Nanobody substitutions against a LuxR family regulator

The target is a LuxR family transcriptional regulator from Actinomycetes, possibly one domain of it: MSVVTTSITASSTAAARTGAGPASRSVRTGAAAGRRRTYTAHTSPDVTITAAEAEFAGQFGSSPGEICGRALCDLLQASPPVRLRHRFTDLSEGRTNWFTERVTGRDGNGRDFSAVMTATAVTGPAGPAGLVILLRPLGEAPVPRPCEPTLSELDARVLEGVAGGASTVQLAARVYLSRQGVEYRVGQLLRRFEAPNRPALVARAHAMGLFAPGQWPPQVLPDFIA

The starting binder is a nanobody of 122 residues: EVQLLESGGGEVQPGGSLRLSCAASGSTSGLLADSWYRQAPGKQREWVSTITRKGSTYYAESVKGRFTISRDNAKNTLYLQMSSLRAEDTAVYYCARLVRRPDLGGHAYLYWGQGTLVTVKP

Modelled complex:
Amino acid sequence: MSVVTTSITASSTAAARTGAGPASRSVRTGAAAGRRRTYTAHTSPDVTITAAEAEFAGQFGSSPGEICGRALCDLLQASPPVRLRHRFTDLSEGRTNWFTERVTGRDGNGRDFSAVMTATAVTGPAGPAGLVILLRPLGEAPVPRPCEPTLSELDARVLEGVAGGASTVQLAARVYLSRQGVEYRVGQLLRRFEAPNRPALVARAHAMGLFAPGQWPPQVLPDFIA
Amino acid sequence: EVQLLESGGGEVQPGGSLRLSCAASGSTSGLLADSWYRQAPGKQREWVSTITRKGSTYYAESVKGRFTISRDNAKNTLYLQMSSLRAEDTAVYYCARLVRRPDLGGHAYLYWGQGTLVTVKP
Repeated sequence: MSVVTTSITASSTAAARTGAGPASRSVRTGAAAGRRRTYTAHTSPDVTITAAEAEFAGQFGSSPGEICGRALCDLLQASPPVRLRHRFTDLSEGRTNWFTERVTGRDGNGRDFSAVMTATAVTGPAGPAGLVILLRPLGEAPVPRPCEPTLSELDARVLEGVAGGASTVQLAARVYLSRQGVEYRVGQLLRRFEAPNRPALVARAHAMGLFAPGQWPPQVLPDFIA
Repeated sequence: EVQLLESGGGEVQPGGSLRLSCAASGSTSGLLADSWYRQAPGKQREWVSTITRKGSTYYAESVKGRFTISRDNAKNTLYLQMSSLRAEDTAVYYCARLVRRPDLGGHAYLYWGQGTLVTVKP
């Protein structure tokens, strides 16, 4: 209970932004709670891994240092195999800004594992900046209770702006807050969604189905707004 | 597994009307939203309309007032009523269904239909 919350926050801080894996929370290896998490990696626009959580790499019997530089499609397959390449092509050509697929990979013991993967395009001020990959292994632990967030209008507008690549200044003007107020709201969203940074927040919101699919700019579905 | 099959496309004169249908098969458990998209020749696919699980509807500006999305939950069928059709409405129309699947880790999945062609003759 309380241990899971502590370890997640410690492992998710500034290290995730730089691609350096946290070294600190190995004590929790082997715990069933760790297997219930969605694991995060970052890639370049050509879908080469540039950063990964230790737990992400661990799914493949690897470490963050070993897995960086690997093409994601060499590690994961969809059925049929070409489907995953088509999905990434759609992302790179702007036909979609996210997708979810059931994928398979091979663990460190040579056994196949199934997972659900969500890939989300990262949009920066200068355009596309790569992808965030969320990986949730299937069939290893009890399914956690679904999170069904209800967002205030303000938080929905803030989340939409972040997902669309708005800077703090642009978002402050849009929602009539100071820059500090926007940063406070983004911070609250990061904690609520257990996301270490803005790109991961957006990826988690997509994975939870909070946005209207395929719409740009992103819009939170009204069913989730109080 | 969700499967979606569009029908109702065809040729129509400007100002005419068509109703597109999207027959869905599979469970509706975890439904979040149903949507219509379209893709004109040489253009990117664009969003047209969405109806949420709770029935809220919204539309792209280019079709607002002319198109109406609806869903018959008993028949598991999504509809797009199109009226006052224009040449620029010519496209292949796709339905899509967004669901959250607890049995697959709680992630949202987006399913697509294969499309139905609407041609508005000049």

The site spans target strands bearing W98, T100, V116 and T118, and a stretch of helix and loop from A207 to D223. The nanobody's CDR3 loop lies against the strands and target A207, its CDR2 loop meets target P222 and D223, and its framework touches target P213 to Q215. Numbering is sequential along each chain and follows no antibody scheme.

None of these binders has been made or tested, so all structures and binding effects are predictions. Each mutant is built from and compared with the working design, the best one so far.

Q: Binder A108 in CDR3 rests against target W98, and its backbone hydrogen-bonds to target T100 and A207. What does A108->D do?

A: It is predicted to be strongly deleterious, and no reliable bound pose emerges. A charged carboxylate probably fits poorly in a snug spot beside a tryptophan, where it would have to shed water and could disturb the backbone bonds.

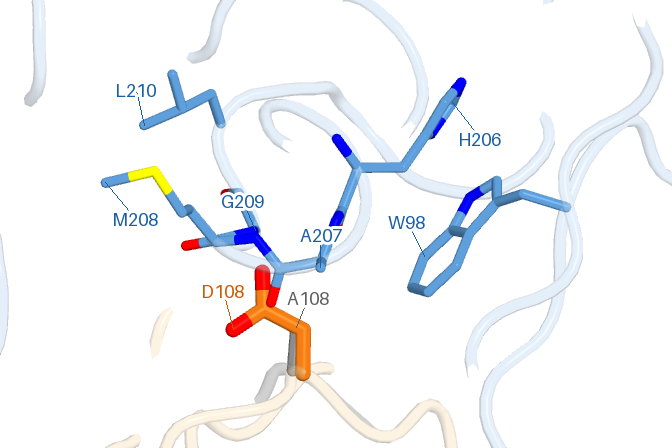
A108->D with target W98 and H206 to L210, showing the old side chain in gray, the new one in orange and target residues in blue. Only one of the repeated predictions is pictured each time, with dashes for its possible hydrogen bonds; the text follows the consensus of the predictions, so the two can differ.

Q: In CDR2, binder R53 makes a backbone hydrogen bond to target D223. How does R53->T fare?

A: The prediction is strongly deleterious, with no dependable placement of the nanobody. Threonine could make the same backbone bond, so that contact does not explain the result. Its branching close to the backbone may alter the loop's shape.

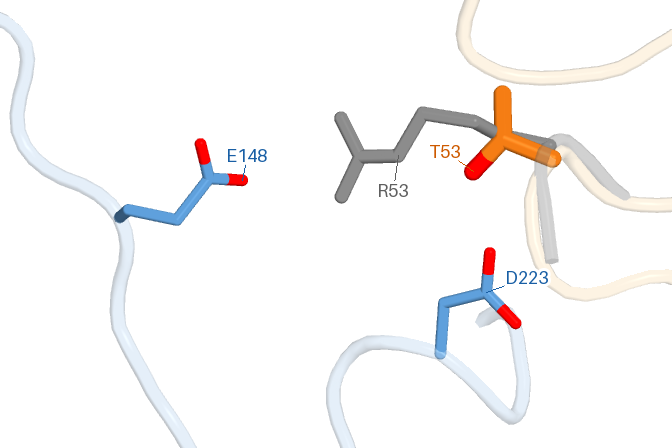
R53->T with target E148 and D223.

Q: Binder Y58 in CDR2 lies against target A212, Q219 and P222. What follows from Y58->L?

A: This substitution is predicted to be beneficial, and it enters the working design. Leucine keeps the contacts with target Q219 and P222 and gives up A212. A smaller nonpolar side chain may settle more easily here, though the contacts alone do not account for the gain.

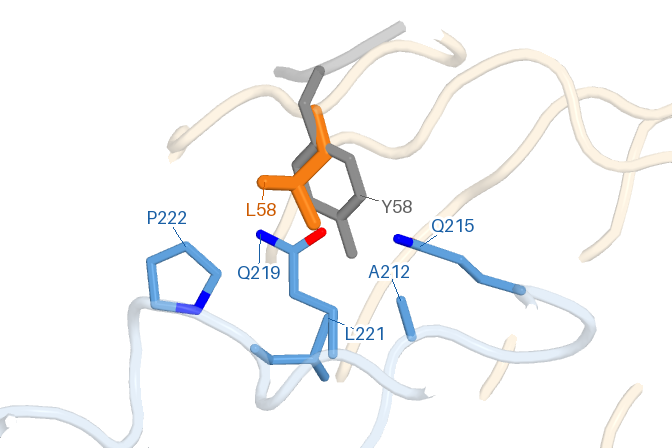
Y58->L with target A212, Q215, Q219, L221 and P222.

Q: Binder L58 now touches target Q219 and P222. What about L58->F?

A: It is predicted to be strongly deleterious, leaving the complex poorly defined, so leucine stays. The rigid ring may be harder to accommodate, but tyrosine fits here in the starting design, so size cannot be the whole reason.

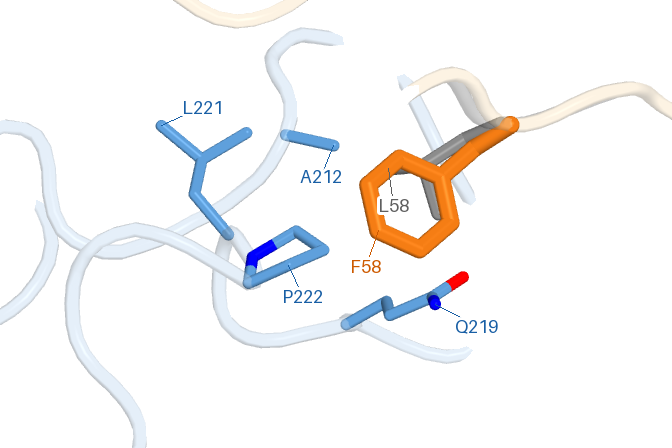
L58->F with target A212, Q219, L221 and P222.

Q: Binder T52 in CDR2 contacts target L221 and D223 and hydrogen-bonds to the latter. What is the effect of T52->V?

A: A strongly deleterious effect is predicted, without a convincing pose. Valine has nearly the shape of threonine, with a methyl in place of the hydroxyl, which suggests that the hydrogen bond to the aspartate matters.

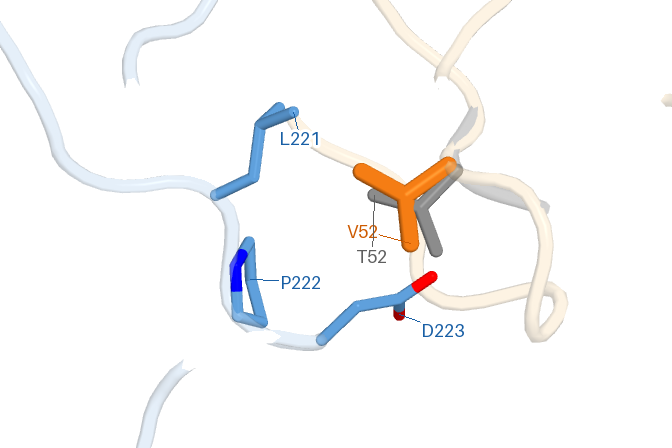
T52->V with target L221, P222 and D223.

Q: What happens when the same threonine, beside target L221 and D223, undergoes T52->L?

A: This too is predicted to be strongly deleterious, and the binding mode is unresolved. Like valine, leucine has no hydroxyl to offer target D223, and extra nonpolar surface apparently cannot compensate.

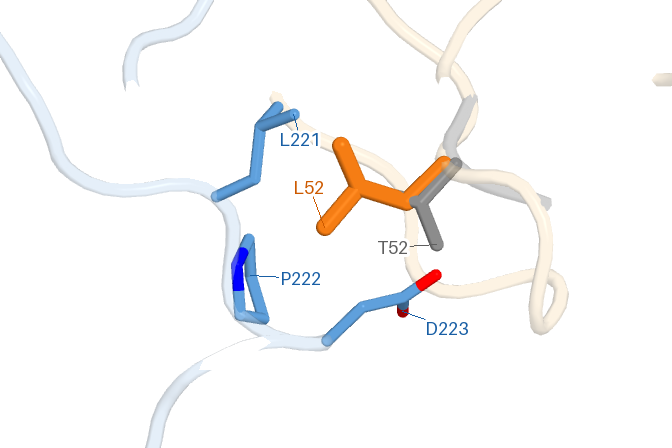
T52->L with target L221, P222 and D223.

Q: Binder S56 in CDR2 sits against target P222. How does S56->I compare?

A: The mutant is predicted to be neutral, and serine is kept. Isoleucine meets the same proline, while binder T52 loses its contact with target L221. The larger side chain seems to fit without finding a new partner.

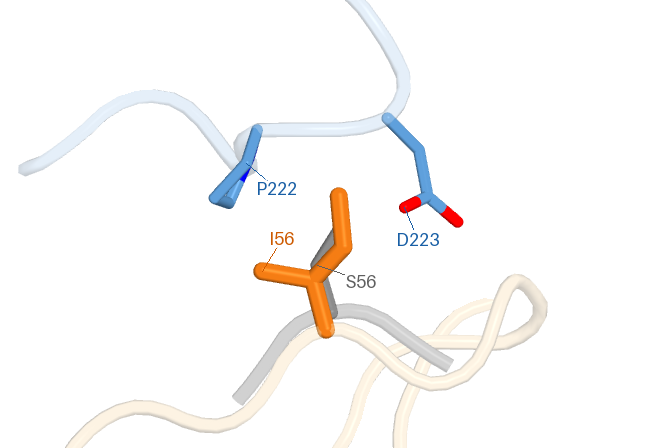
S56->I with target P222 and D223.

Q: Binder S35 in CDR1 grazes target P213, binder T52 engages target L221 and D223, and binder S56 meets target P222. What comes of S35->F/T52->W/S56->W?

A: Together they are predicted to be strongly deleterious, and no trustworthy pose is found. Three large rings may crowd the interface, and the hydroxyl at 52 is lost again. The blame cannot be assigned to any one substitution.

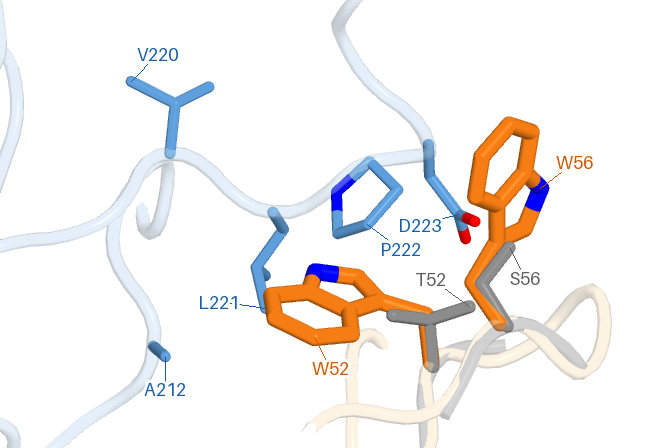
T52->W and S56->W with target A212 and V220 to D223.

Q: Binder P102 in CDR3 has no consistent contact with the target. What does P102->I bring?

A: Its predicted effect is neutral, and it is not carried forward. Isoleucine only brushes target P146, so this position probably lies too far toward the edge to contribute much.

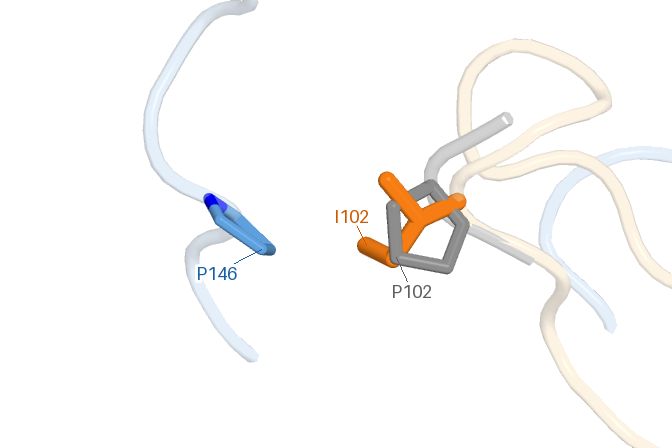
P102->I with target P146.

Q: Binder R53 bonds through its backbone to target D223, binder L58 touches target Q219 and P222, and G105 in CDR3 just reaches target R136. How does R53->H/L58->F/G105->A turn out?

A: The combination is predicted to be neutral, so the working design stands. Binder F58 contacts target A212, Q219, L221 and P222, and binder A105 leans on target R136. However, binder H53 hardly reaches target D223, binder T52 leaves target L221, and binder H107 loses its hydrogen bond to target T118. Gains and losses may cancel. Since L58->F alone is predicted to be strongly deleterious, its effect appears to depend on the accompanying substitutions.

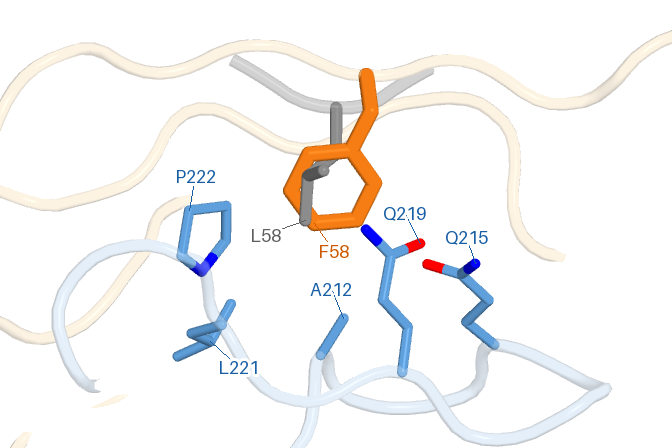
L58->F with target A212, Q215, Q219, L221 and P222.

Q: In CDR2, T50 lightly touches target A212 and L221, and S56 meets target P222. In CDR3, L98 nestles against target W98 and P213. What does T50->S/S56->G/L98->R do?

A: It is predicted to be strongly deleterious, with no settled arrangement of the chains. Arginine brings charge to a nonpolar patch, while serine and glycine may loosen CDR2. This mutant cannot separate those explanations.

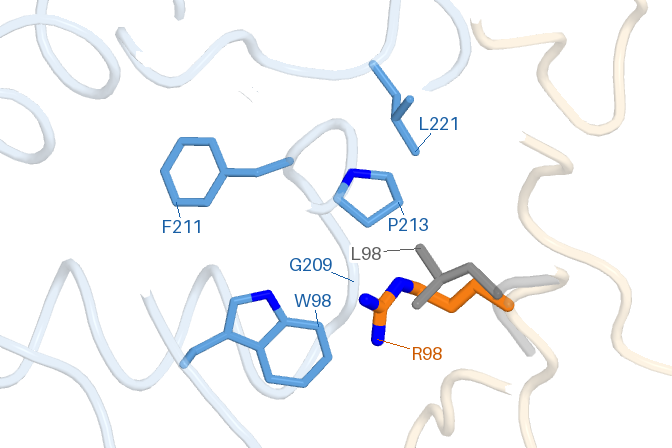
Binder L98->R with target W98, G209, F211, P213 and L221.

Q: Binder H107 in CDR3 contacts target V116 and A207 and hydrogen-bonds to target T118. What is the result of H107->Y?

A: Tyrosine is predicted to be beneficial and joins the working design. Its ring lies against target T100, V116, T118 and A207, and a hydrogen bond to target T38 replaces the one to T118. The larger ring probably covers this face of the strands more fully.

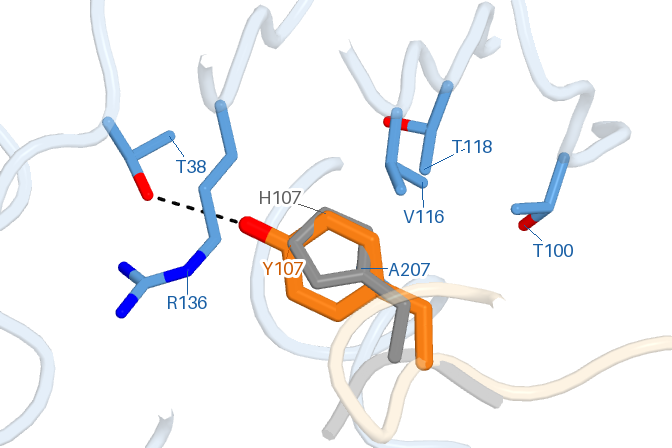
H107->Y with target T38, T100, V116, T118, R136 and A207.

Q: Binder G105 now skims target V116, binder Y107 holds the contacts just described, and binder L110 touches target P213. What about G105->L/Y107->F/L110->V, all in CDR3?

A: The set is predicted to be beneficial, and all three are carried forward. Binder L105 packs against target V116, R136 and L138 and makes a backbone hydrogen bond to R136. Binder F107 loses the bond to target T38 but keeps the ring's packing and adds target R136. Binder V110 touches both target W98 and P213. Meanwhile, binder Y109 loses a hydrogen bond to target R83 and its contact with target T100. Broader nonpolar packing plausibly outweighs these losses, though no single substitution can be credited.

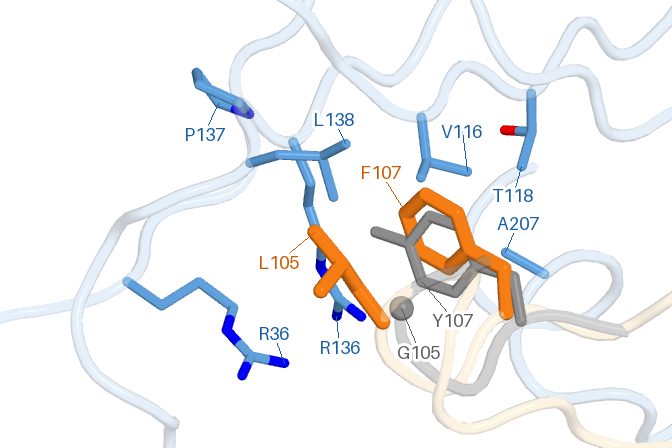
Y107->F and G105->L with target V116, T118, R136, L138 and A207.

Q: Binder K54 in CDR2 lies along target D223 and bonds to it through the backbone. How does K54->E fare?

A: Reversing the charge is predicted to be strongly deleterious, and the nanobody cannot be placed reliably. Repulsion between the glutamate and target D223 is a likely cause, and could upset the neighboring hydrogen bonds as well.

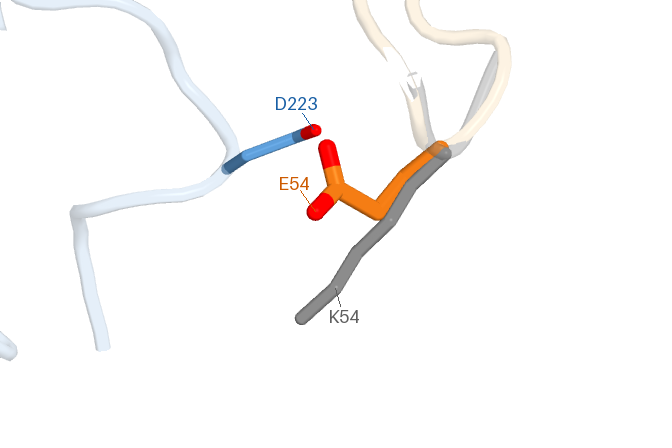
K54->E with target D223.

Q: Binder V110 contacts target W98 and P213. What follows from V110->I?

A: The predicted outcome is neutral, and valine remains. Isoleucine keeps target P213 but loses W98, suggesting some latitude among aliphatic side chains here.

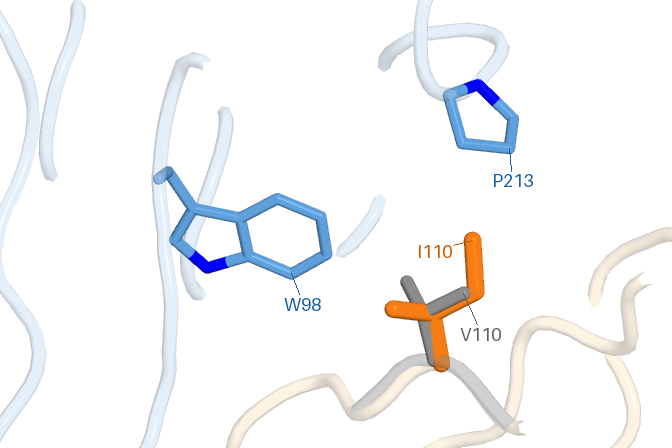
V110->I with target W98 and P213.

The best design overall carries Y58->L/G105->L/H107->F/L110->V, a set predicted to be strongly beneficial relative to the start, with a confidently modelled interface. Its sequence is: EVQLLESGGGEVQPGGSLRLSCAASGSTSGLLADSWYRQAPGKQREWVSTITRKGSTLYAESVKGRFTISRDNAKNTLYLQMSSLRAEDTAVYYCARLVRRPDLLGFAYVYWGQGTLVTVKP

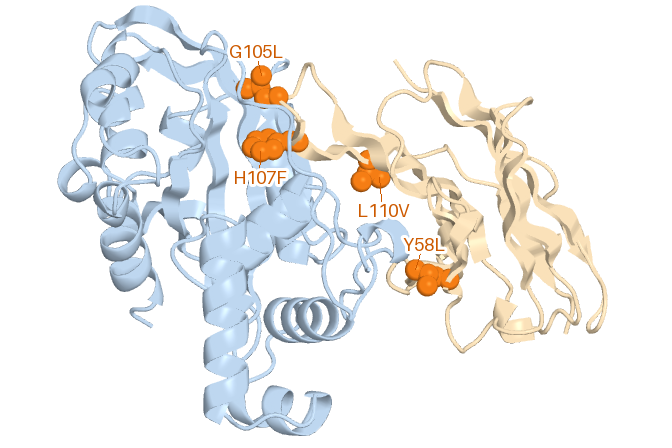
The whole final complex, with the target in pale blue, the binder in pale orange and side chains that differ from the start as orange spheres.

For this target, the predictions favor a CDR3 that lays nonpolar side chains across the strands. That means a six-membered aromatic ring at binder 107, over target T100, V116, T118 and A207. In the best combination, it is accompanied by leucine at 105, beside target R136 and L138, and aliphatic residues at 98 and 110, against target W98 and P213. Binder 108 is best left as a small, uncharged alanine with its backbone bonds intact.

In CDR2, the predictions favor polar partners for target D223: threonine at 52, with backbone bonds from binder R53 and K54. Leucine suits binder 58, beside target Q219 and P222, while isoleucine at 56 or 102 offers no predicted gain. They argue against acidic residues at binder 54 or 108, losing the hydroxyl at 52, threonine at 53 and phenylalanine alone at 58. Added bulk across 35, 52 and 56, and positive charge at 98, also look risky, though that evidence comes only from combined substitutions.